# Nanobody mutations against a TusA family sulfurtransferase

The target is a sulfurtransferase TusA family protein from Alphaproteobacteria.

Target sequence: METLDVRGLKCPLPVLKANKALRGMAPGAELLVLATDPAAEKDFPAFAEETGHGLVSLAKEDEVLRVVLRRREG

Starting nanobody, numbered sequentially along the chain: QVQLQESGGGLVQPGSSLRLSCAASGFDLSKMIAHWVRQAPGKGPEWVSSILRKGGEKNYATSVKGRFSISRDNPSKTLYLQMNSLRPEDSAVYYCAAFGFRKEGDDYDIDFYRGQGTQVTVSS

Predicted structure:
């Protein structure tokens, strides 16, 4: 599983970098995103819904948001 | 021409209210995620609030929840932040920002826009 570390980055950078990473991944592959921007907690579900990528999980541990996204089929 | 322009800032006393506006031109704000972000002197940017595109779900930082209200008027392409019970620690430059997703072939591009900010000062 590929990991994208965007801790410390602020809106819109976490979503921009996740989008770029997913473009380079095969359909069905999963990306772990690590973020600290509070906006990311809502930005990533919206991003997944809008683009069709899967939102596999979203959890916050020790003030770090851990998002697992699945590259959309198609 | 794509622009966001904030207005409505000013100098007020603690306990006062202000309403910030952010006018969008050259794009459809209703199709974007919109944010308010603030930056106080000597501090980094702090996310304040978001309003999601579909359904209009609204989210707030814990420091402002219950006091601030985000809203959007889609026909006028305007984003608002109603700020009640203002405190000195709310003093900052407030920026509106928006981003949306545009399909390009098999991929998505992200469009992002931010205004120049409006100053809010809360002081006795």
């Amino acid at each position: 599983m590929e990991t994208l570390d965007v801790r410390g980055l602020k809106c819109p950078l976490p979503v921009l970098k996740a989008n770029k990473a997913l473009r380079g991944m095969a359909p069905g592959a999963e990306l772990l995103v690590l973020a600290t921007d509070p906006a990311a907690e809502k930005d990533f579900p919206a991003f997944a819904e809008e683009t069709g990528h899967g939102l596999v999980s979203l959890a916050k541990e020790d003030e770090v948001l851990r998002v697992v996204l699945r590259r959309r089929e198609g | 021409q794509v622009q966001l322009q904030e207005s409505g800032g000013g100098l007020v006393q603690p306990g006062s209210s202000l309403r910030l506006s952010c006018a969008a031109s050259g794009f459809d704000l209703s199709k974007m995620i919109a944010h308010w972000v603030r930056q106080a002197p000597g501090k980094g940017p702090e996310w304040v609030s978001s309003i999601l595109r579909k359904g209009g779900e609204k989210n707030y930082a814990t420091s402002v929840k219950g006091r601030f209200s985000i809203s959007r008027d889609n026909p006028s392409k305007t984003l608002y932040l109603q700020m009640n019970s203002l405190r000195p620690e709310d003093s900052a430059v407030y920026y509106c920002a928006a981003f949306g997703f545009r399909k390009e072939g098999d991929d998505y591009d992200i469009d992002f826009y931010r205004g120049q900010g409006t100053q809010v000062t809360v002081s006795s």

All structures and outcomes here are computed, with effects judged by comparing predicted interfaces rather than by experiment.

## Threonine in place of Phe99, phenylalanine in place of Tyr108

In the binder's CDR3, Phe99 rests against target Cys11, Val15 and Asp43. Binder Tyr108 touches target Thr51 and Arg72, and its backbone hydrogen-bonds to Asn19 and Arg23. The variant comes out far behind the starting template in the prediction. It has no reliable placement, so neither mutation can be singled out.

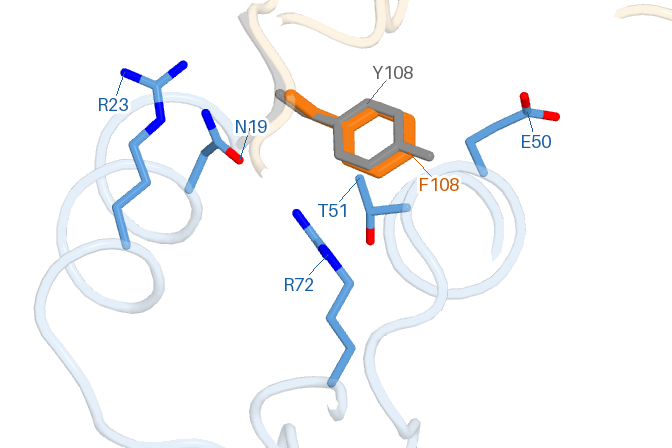
Phenylalanine (orange) in place of Tyr108 (gray), with target Asn19, Arg23, Glu50, Thr51 and Arg72 in blue. Only one of the repeated predictions is pictured each time, with dashes for its possible hydrogen bonds; the text goes by what most predictions agree on, which may be fewer bonds.

## Aspartate in place of Tyr108

This mutation alone replaces the ring lying against target Thr51 and Arg72. Predicted affinity falls steeply, and the docking is uncertain. A short carboxylate probably covers this surface poorly and may repel target Glu50.

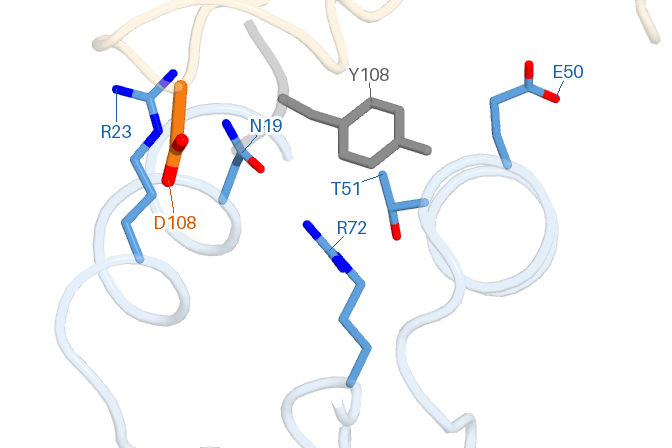
Aspartate in place of Tyr108, overlaid on the template's pose near target Glu50, Thr51 and Arg72.

## Leucine in place of Phe99, valine in place of Ile110

Both CDR3 side chains shrink but stay hydrophobic. Phe99 meets target Cys11, Val15 and Asp43, while Ile110 meets target Val15, Leu16 and Asn19. The calculation strongly favors this variant, which becomes the template.

Leu99 touches target Cys11, Pro12 and Asp43, and Val110 retains Leu16 and Asn19. Binder His35 shifts from target Cys11 to Ala39, and binder Leu52 reaches target Lys42. Less bulk may let the nanobody settle more snugly, though either mutation could be responsible.

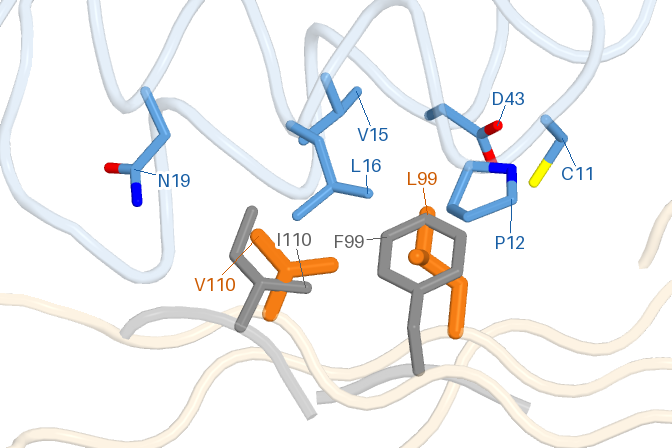
Leucine in place of Phe99 and valine in place of Ile110, with target Cys11, Pro12, Leu16, Asn19 and Asp43.

## Serine in place of Asp109, tyrosine in place of Val110

In CDR3, Asp109 forms a salt bridge with target Arg23, and Val110 touches target Leu16 and Asn19. The pair is heavily disfavored by the calculation. Ser109 finds no lasting partner and Tyr110 keeps only Leu16, although binder Asp107 now pairs with Arg23. Lost charge, added bulk or both may explain the result.

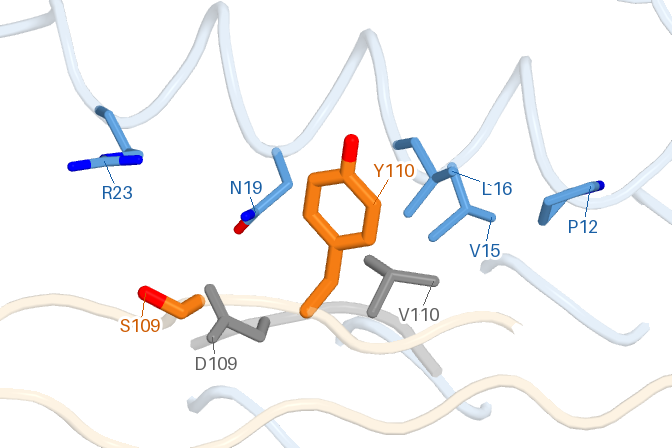
Serine in place of Asp109 and tyrosine in place of Val110, with target Leu16, Asn19 and Arg23.

## Leucine in place of Ile33

Ile33, in CDR1, sits against target Ala46. Predicted affinity rises, and this variant becomes the template. Leu33 lies against target Lys42 and Asp43, while binder Phe101 gains contact with target Thr51. Branching farther from the backbone may fit better against the carbon portions of those charged residues.

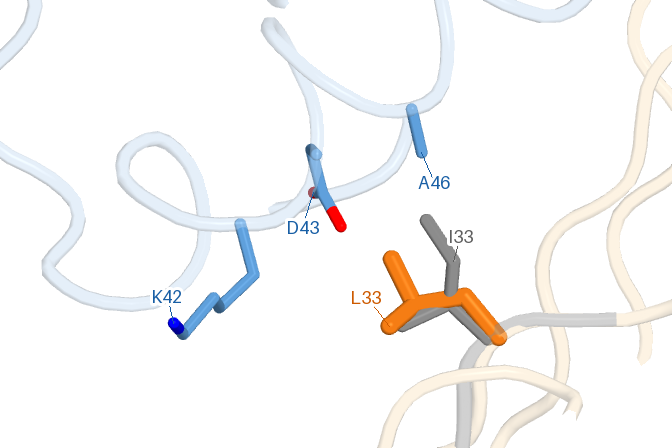
Leucine in place of Ile33, with target Lys42, Asp43 and Ala46.

## Glycine in place of Asp106

Asp106, in CDR3, hydrogen-bonds to target Arg72 through its backbone. Predicted affinity is essentially unchanged, and the template stays. Glycine makes the same bond, suggesting that the side chain adds little.

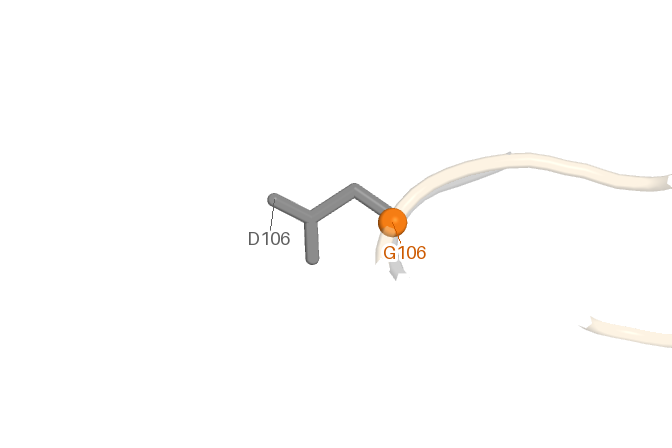
Glycine in place of Asp106, with no target residue near enough to show.

## Glutamate in place of Asn59

Asn59, in CDR2, leans on target Lys42. The variant comes out level in the prediction and is not kept. Glu59 touches the lysine without forming a salt bridge, perhaps because binder Glu57 already supplies one.

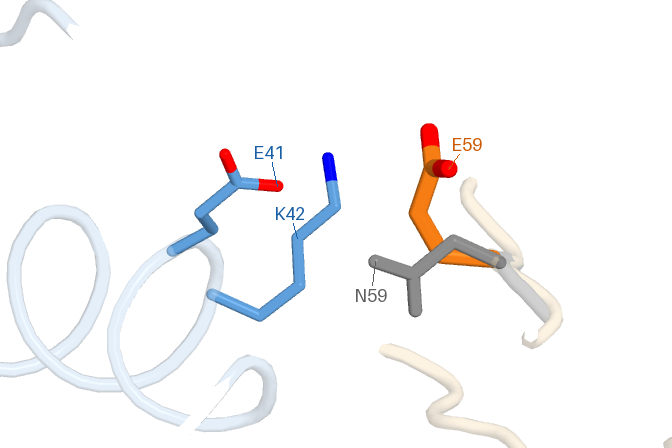
Glutamate in place of Asn59, beside target Glu41 and Lys42.

## Glycine in place of Leu33, valine in place of His35

In CDR1, Leu33 contacts target Lys42 and Asp43, while His35 touches target Ala39 and hydrogen-bonds to Asp43. The calculation strongly disfavors the pair and yields no dependable complex. Removing packing and hydrogen bonding together probably leaves Asp43 poorly matched.

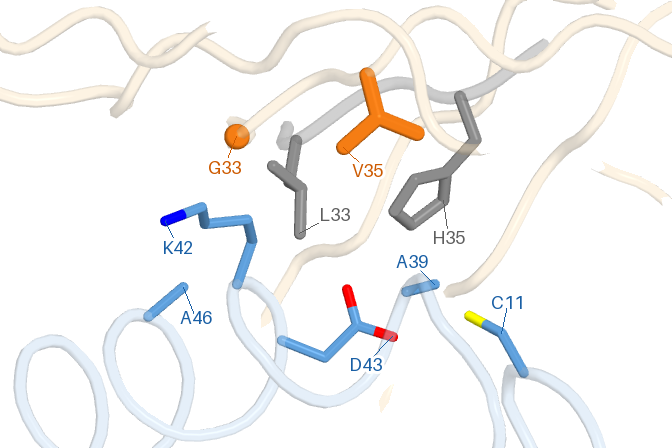
Glycine in place of Leu33 and valine in place of His35, with target Ala39, Lys42 and Asp43.

## Leucine in place of Tyr108

The template's Tyr108 lies across target Glu50, Thr51 and Arg72. With leucine, predicted affinity falls sharply. The backbone bonds survive, but of that packing only Thr51 remains, and binder Asp107 loses its salt bridge to Arg72. Leucine seems to lack the reach and polarity this site suits.

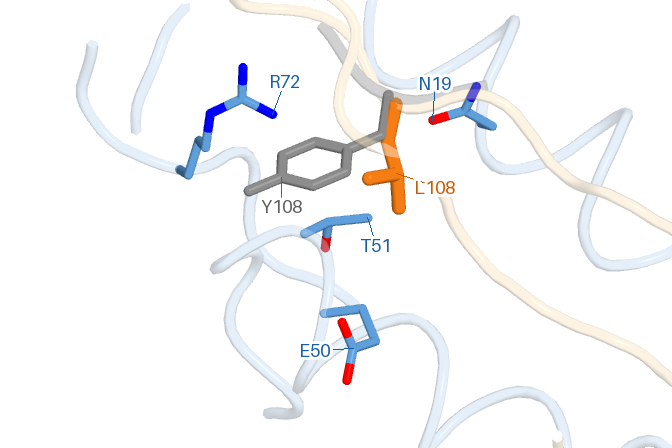
Leucine in place of Tyr108, with target Asn19, Glu50, Thr51 and Arg72.

## Serine in place of Leu33, tyrosine in place of Phe112

Leu33 meets target Lys42 and Asp43, and Phe112 in CDR3 covers target Cys11 and Pro12. This variant comes out behind in the prediction. Tyr112 preserves the ring's contacts, but Ser33 only grazes target Ala46, and binder His35 loses its bond to Asp43. That makes serine the likelier cause.

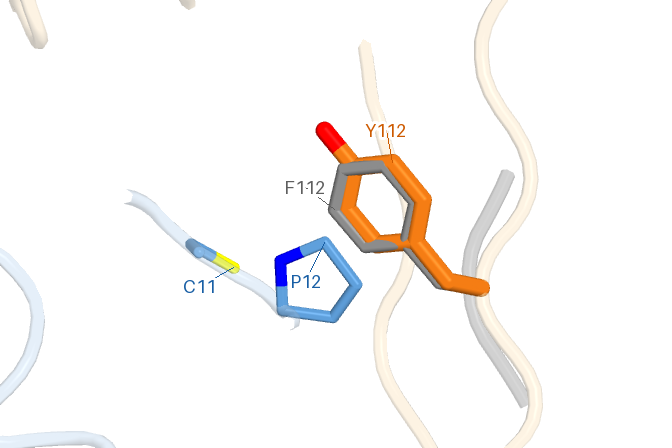
Tyrosine in place of Phe112, with target Cys11 and Pro12.

## Serine in place of Asp106, arginine in place of Phe112

Asp106 offers its backbone to target Arg72, and Phe112 rests on target Cys11 and Pro12. Predicted affinity falls far below the template's, with no trustworthy docking. Since position 106 tolerates glycine, the charged arginine on a nonpolar patch is the stronger suspect.

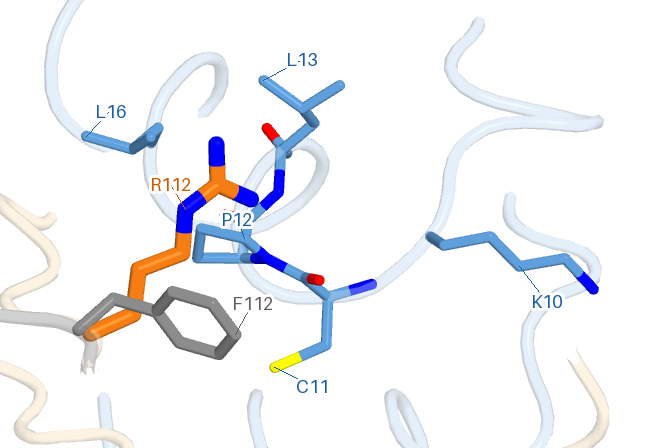
Arginine in place of Phe112, overlaid on the template's pose near target Lys10, Cys11 and Pro12.

## Serine in place of Tyr108

A small polar side chain replaces the ring spanning target Glu50, Thr51 and Arg72. The calculation disfavors it. Ser108 keeps the backbone bonds and Thr51, loses Glu50 and Arg72, and adds hydrogen bonds to target Asn19 and His53. These may partly compensate, making serine less costly than leucine or aspartate.

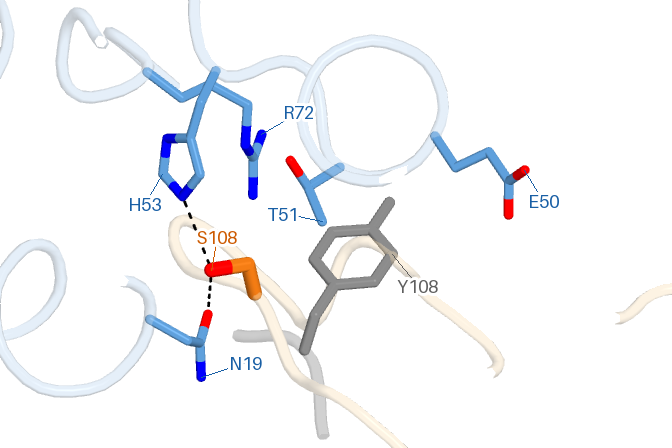
Serine in place of Tyr108, with target Asn19, Thr51, His53 and Arg72.

## Asparagine in place of His35

Binder His35 touches target Ala39 and hydrogen-bonds to Asp43. The variant lands far behind in the prediction. Asn35 loses both partners and merely brushes target Cys11. Though polar, it is probably too short to reach the aspartate.

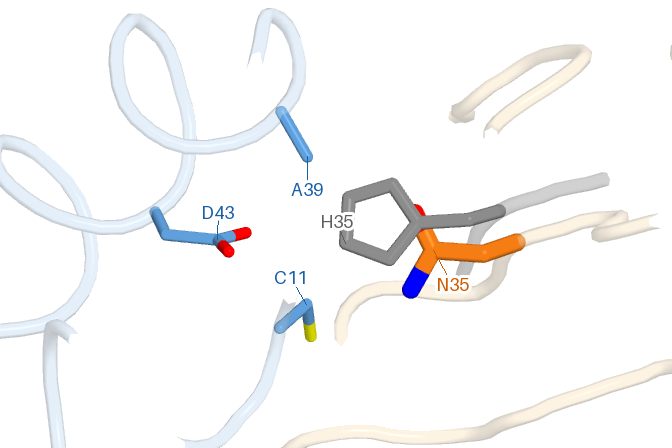
Asparagine in place of His35, with target Cys11, Ala39 and Asp43.

## Glutamate in place of Asp107, alanine in place of Val110

In CDR3, Asp107 touches target Arg23 and pairs with Arg72, while Val110 meets target Leu16 and Asn19. Predicted affinity falls greatly. Glu107 forms salt bridges with both arginines, but Ala110 scarcely reaches Leu16. Lost hydrophobic packing may outweigh the extra charge pairing.

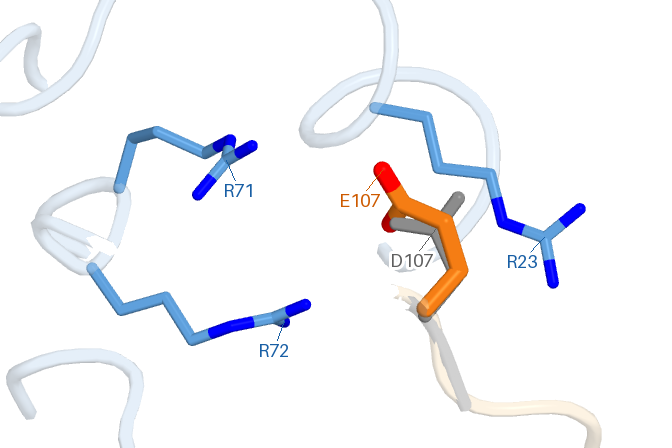
Glutamate in place of Asp107, with target Arg23, Arg71 and Arg72.

## Serine in place of Arg53, proline in place of Asp109

Arg53 in CDR2 forms a salt bridge with target Glu50, as binder Asp109 does with target Arg23. The pair is disfavored by the calculation. Neither replacement holds a stable contact, so the missing bridges are a plausible cause, though proline may also strain CDR3.

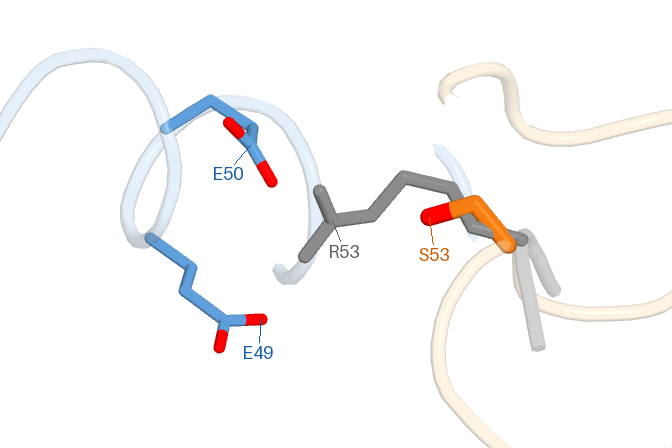
Serine in place of Arg53, with target Glu49 and Glu50.

## Glutamine in place of Ser50, histidine in place of Leu99

Ser50 in CDR2 touches target Lys42, and binder Leu99 sits against target Val15 and Asp43. The prediction puts this variant far behind. Gln50 hydrogen-bonds to Asp43 while binder His35 loses that bond, and His99 shifts to target Pro12. The polar replacements appear to disturb the fit around Asp43, with their separate effects unresolved.

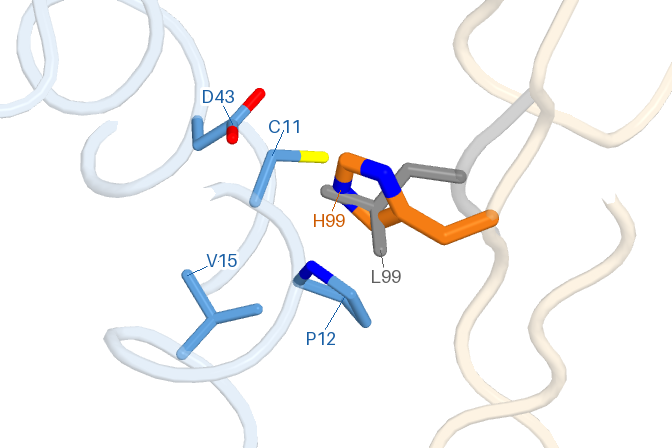
Histidine in place of Leu99, with target Cys11, Pro12, Val15 and Asp43.

## Isoleucine in place of both Val110 and Phe112

Val110 contacts target Leu16 and Asn19, and Phe112 covers target Cys11 and Pro12. Predicted affinity falls steeply, and no convincing complex emerges. The starting design docks with Ile110, so losing the flat ring at 112 may matter more.

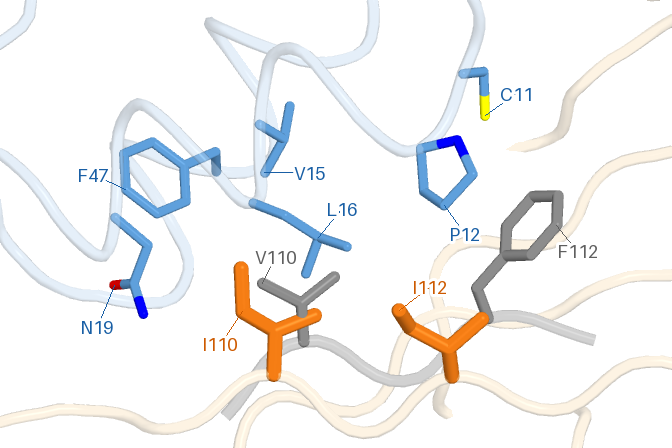
Isoleucine in place of Val110 and Phe112, with target Cys11, Pro12, Leu16 and Asn19.

## Threonine in place of Leu33, tyrosine in place of Phe112

Leu33 borders target Lys42 and Asp43, and Phe112 lies on target Cys11 and Pro12. The calculation rates this variant about equal, and the template stays. Thr33 lightly touches target Asp43 and Ala46, while Tyr112 keeps the ring's contacts. The earlier Ser33 variant differs only at position 33, so threonine's extra methyl group seems useful.

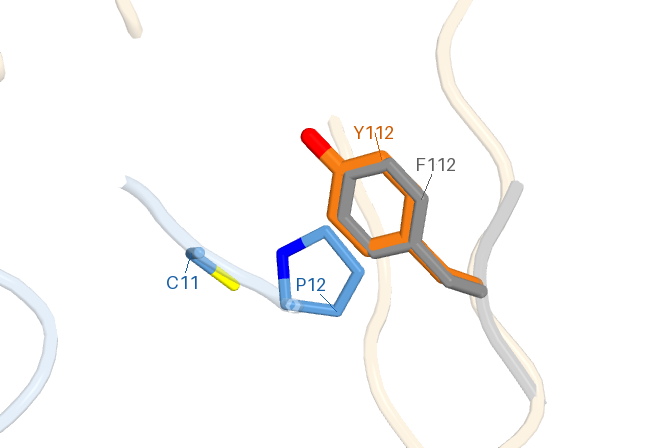
Tyrosine in place of Phe112, beside target Cys11 and Pro12.

## Lysine in place of Val110

Binder Val110 nestles against target Leu16 and Asn19. Lysine is strongly disfavored by the calculation, leaving the nanobody's placement uncertain. A long, positive side chain probably suits neither this hydrophobic spot nor nearby target Lys20 and Arg23.

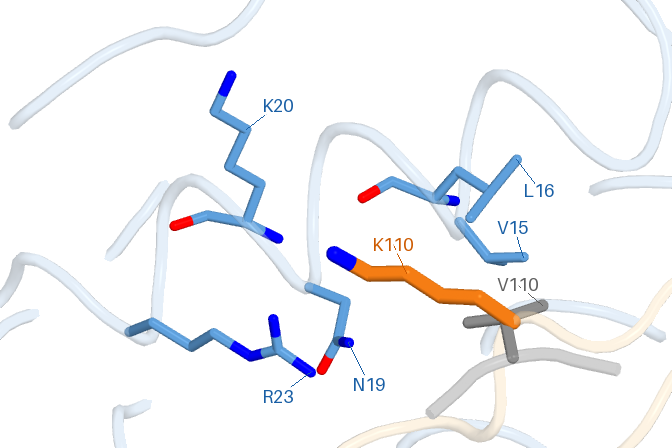
Lysine in place of Val110, overlaid on the template's pose near target Leu16, Asn19, Lys20 and Arg23.

## The final design and what the target wants

The best design carries leucine in place of Ile33, leucine in place of Phe99 and valine in place of Ile110. It comes out far ahead of the start in the prediction, with a confidently modelled interface.

Final sequence: QVQLQESGGGLVQPGSSLRLSCAASGFDLSKMLAHWVRQAPGKGPEWVSSILRKGGEKNYATSVKGRFSISRDNPSKTLYLQMNSLRPEDSAVYYCAALGFRKEGDDYDVDFYRGQGTQVTVSS

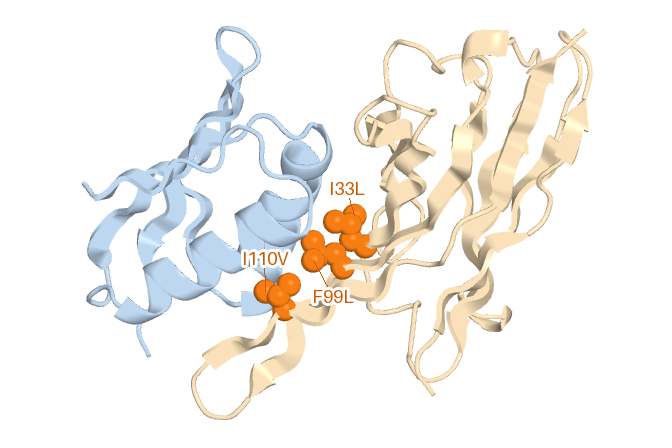
The final complex, with the target pale blue, the binder pale orange and side chains changed from the start as orange spheres.

The predictions favor moderately sized aliphatic side chains at binder positions 33, 99 and 110, histidine at 35 to bond with target Asp43, tyrosine at 108, and an aromatic ring at 112 over target Cys11 and Pro12. Around these, they appear to favor complementary charges: binder Arg53 opposite target Glu50, and binder Asp107 and Asp109 opposite target Arg72 and Arg23. Glutamate at 59 and glycine at 106 are tolerated, as is threonine at 33 alongside tyrosine at 112.

The calculation disfavors every replacement tried for His35 or Tyr108, as well as lysine at 110. On the less direct evidence of paired mutations, it also argues against glycine or serine at 33, polar residues at 99, alanine or tyrosine at 110, and loss of the ring at 112.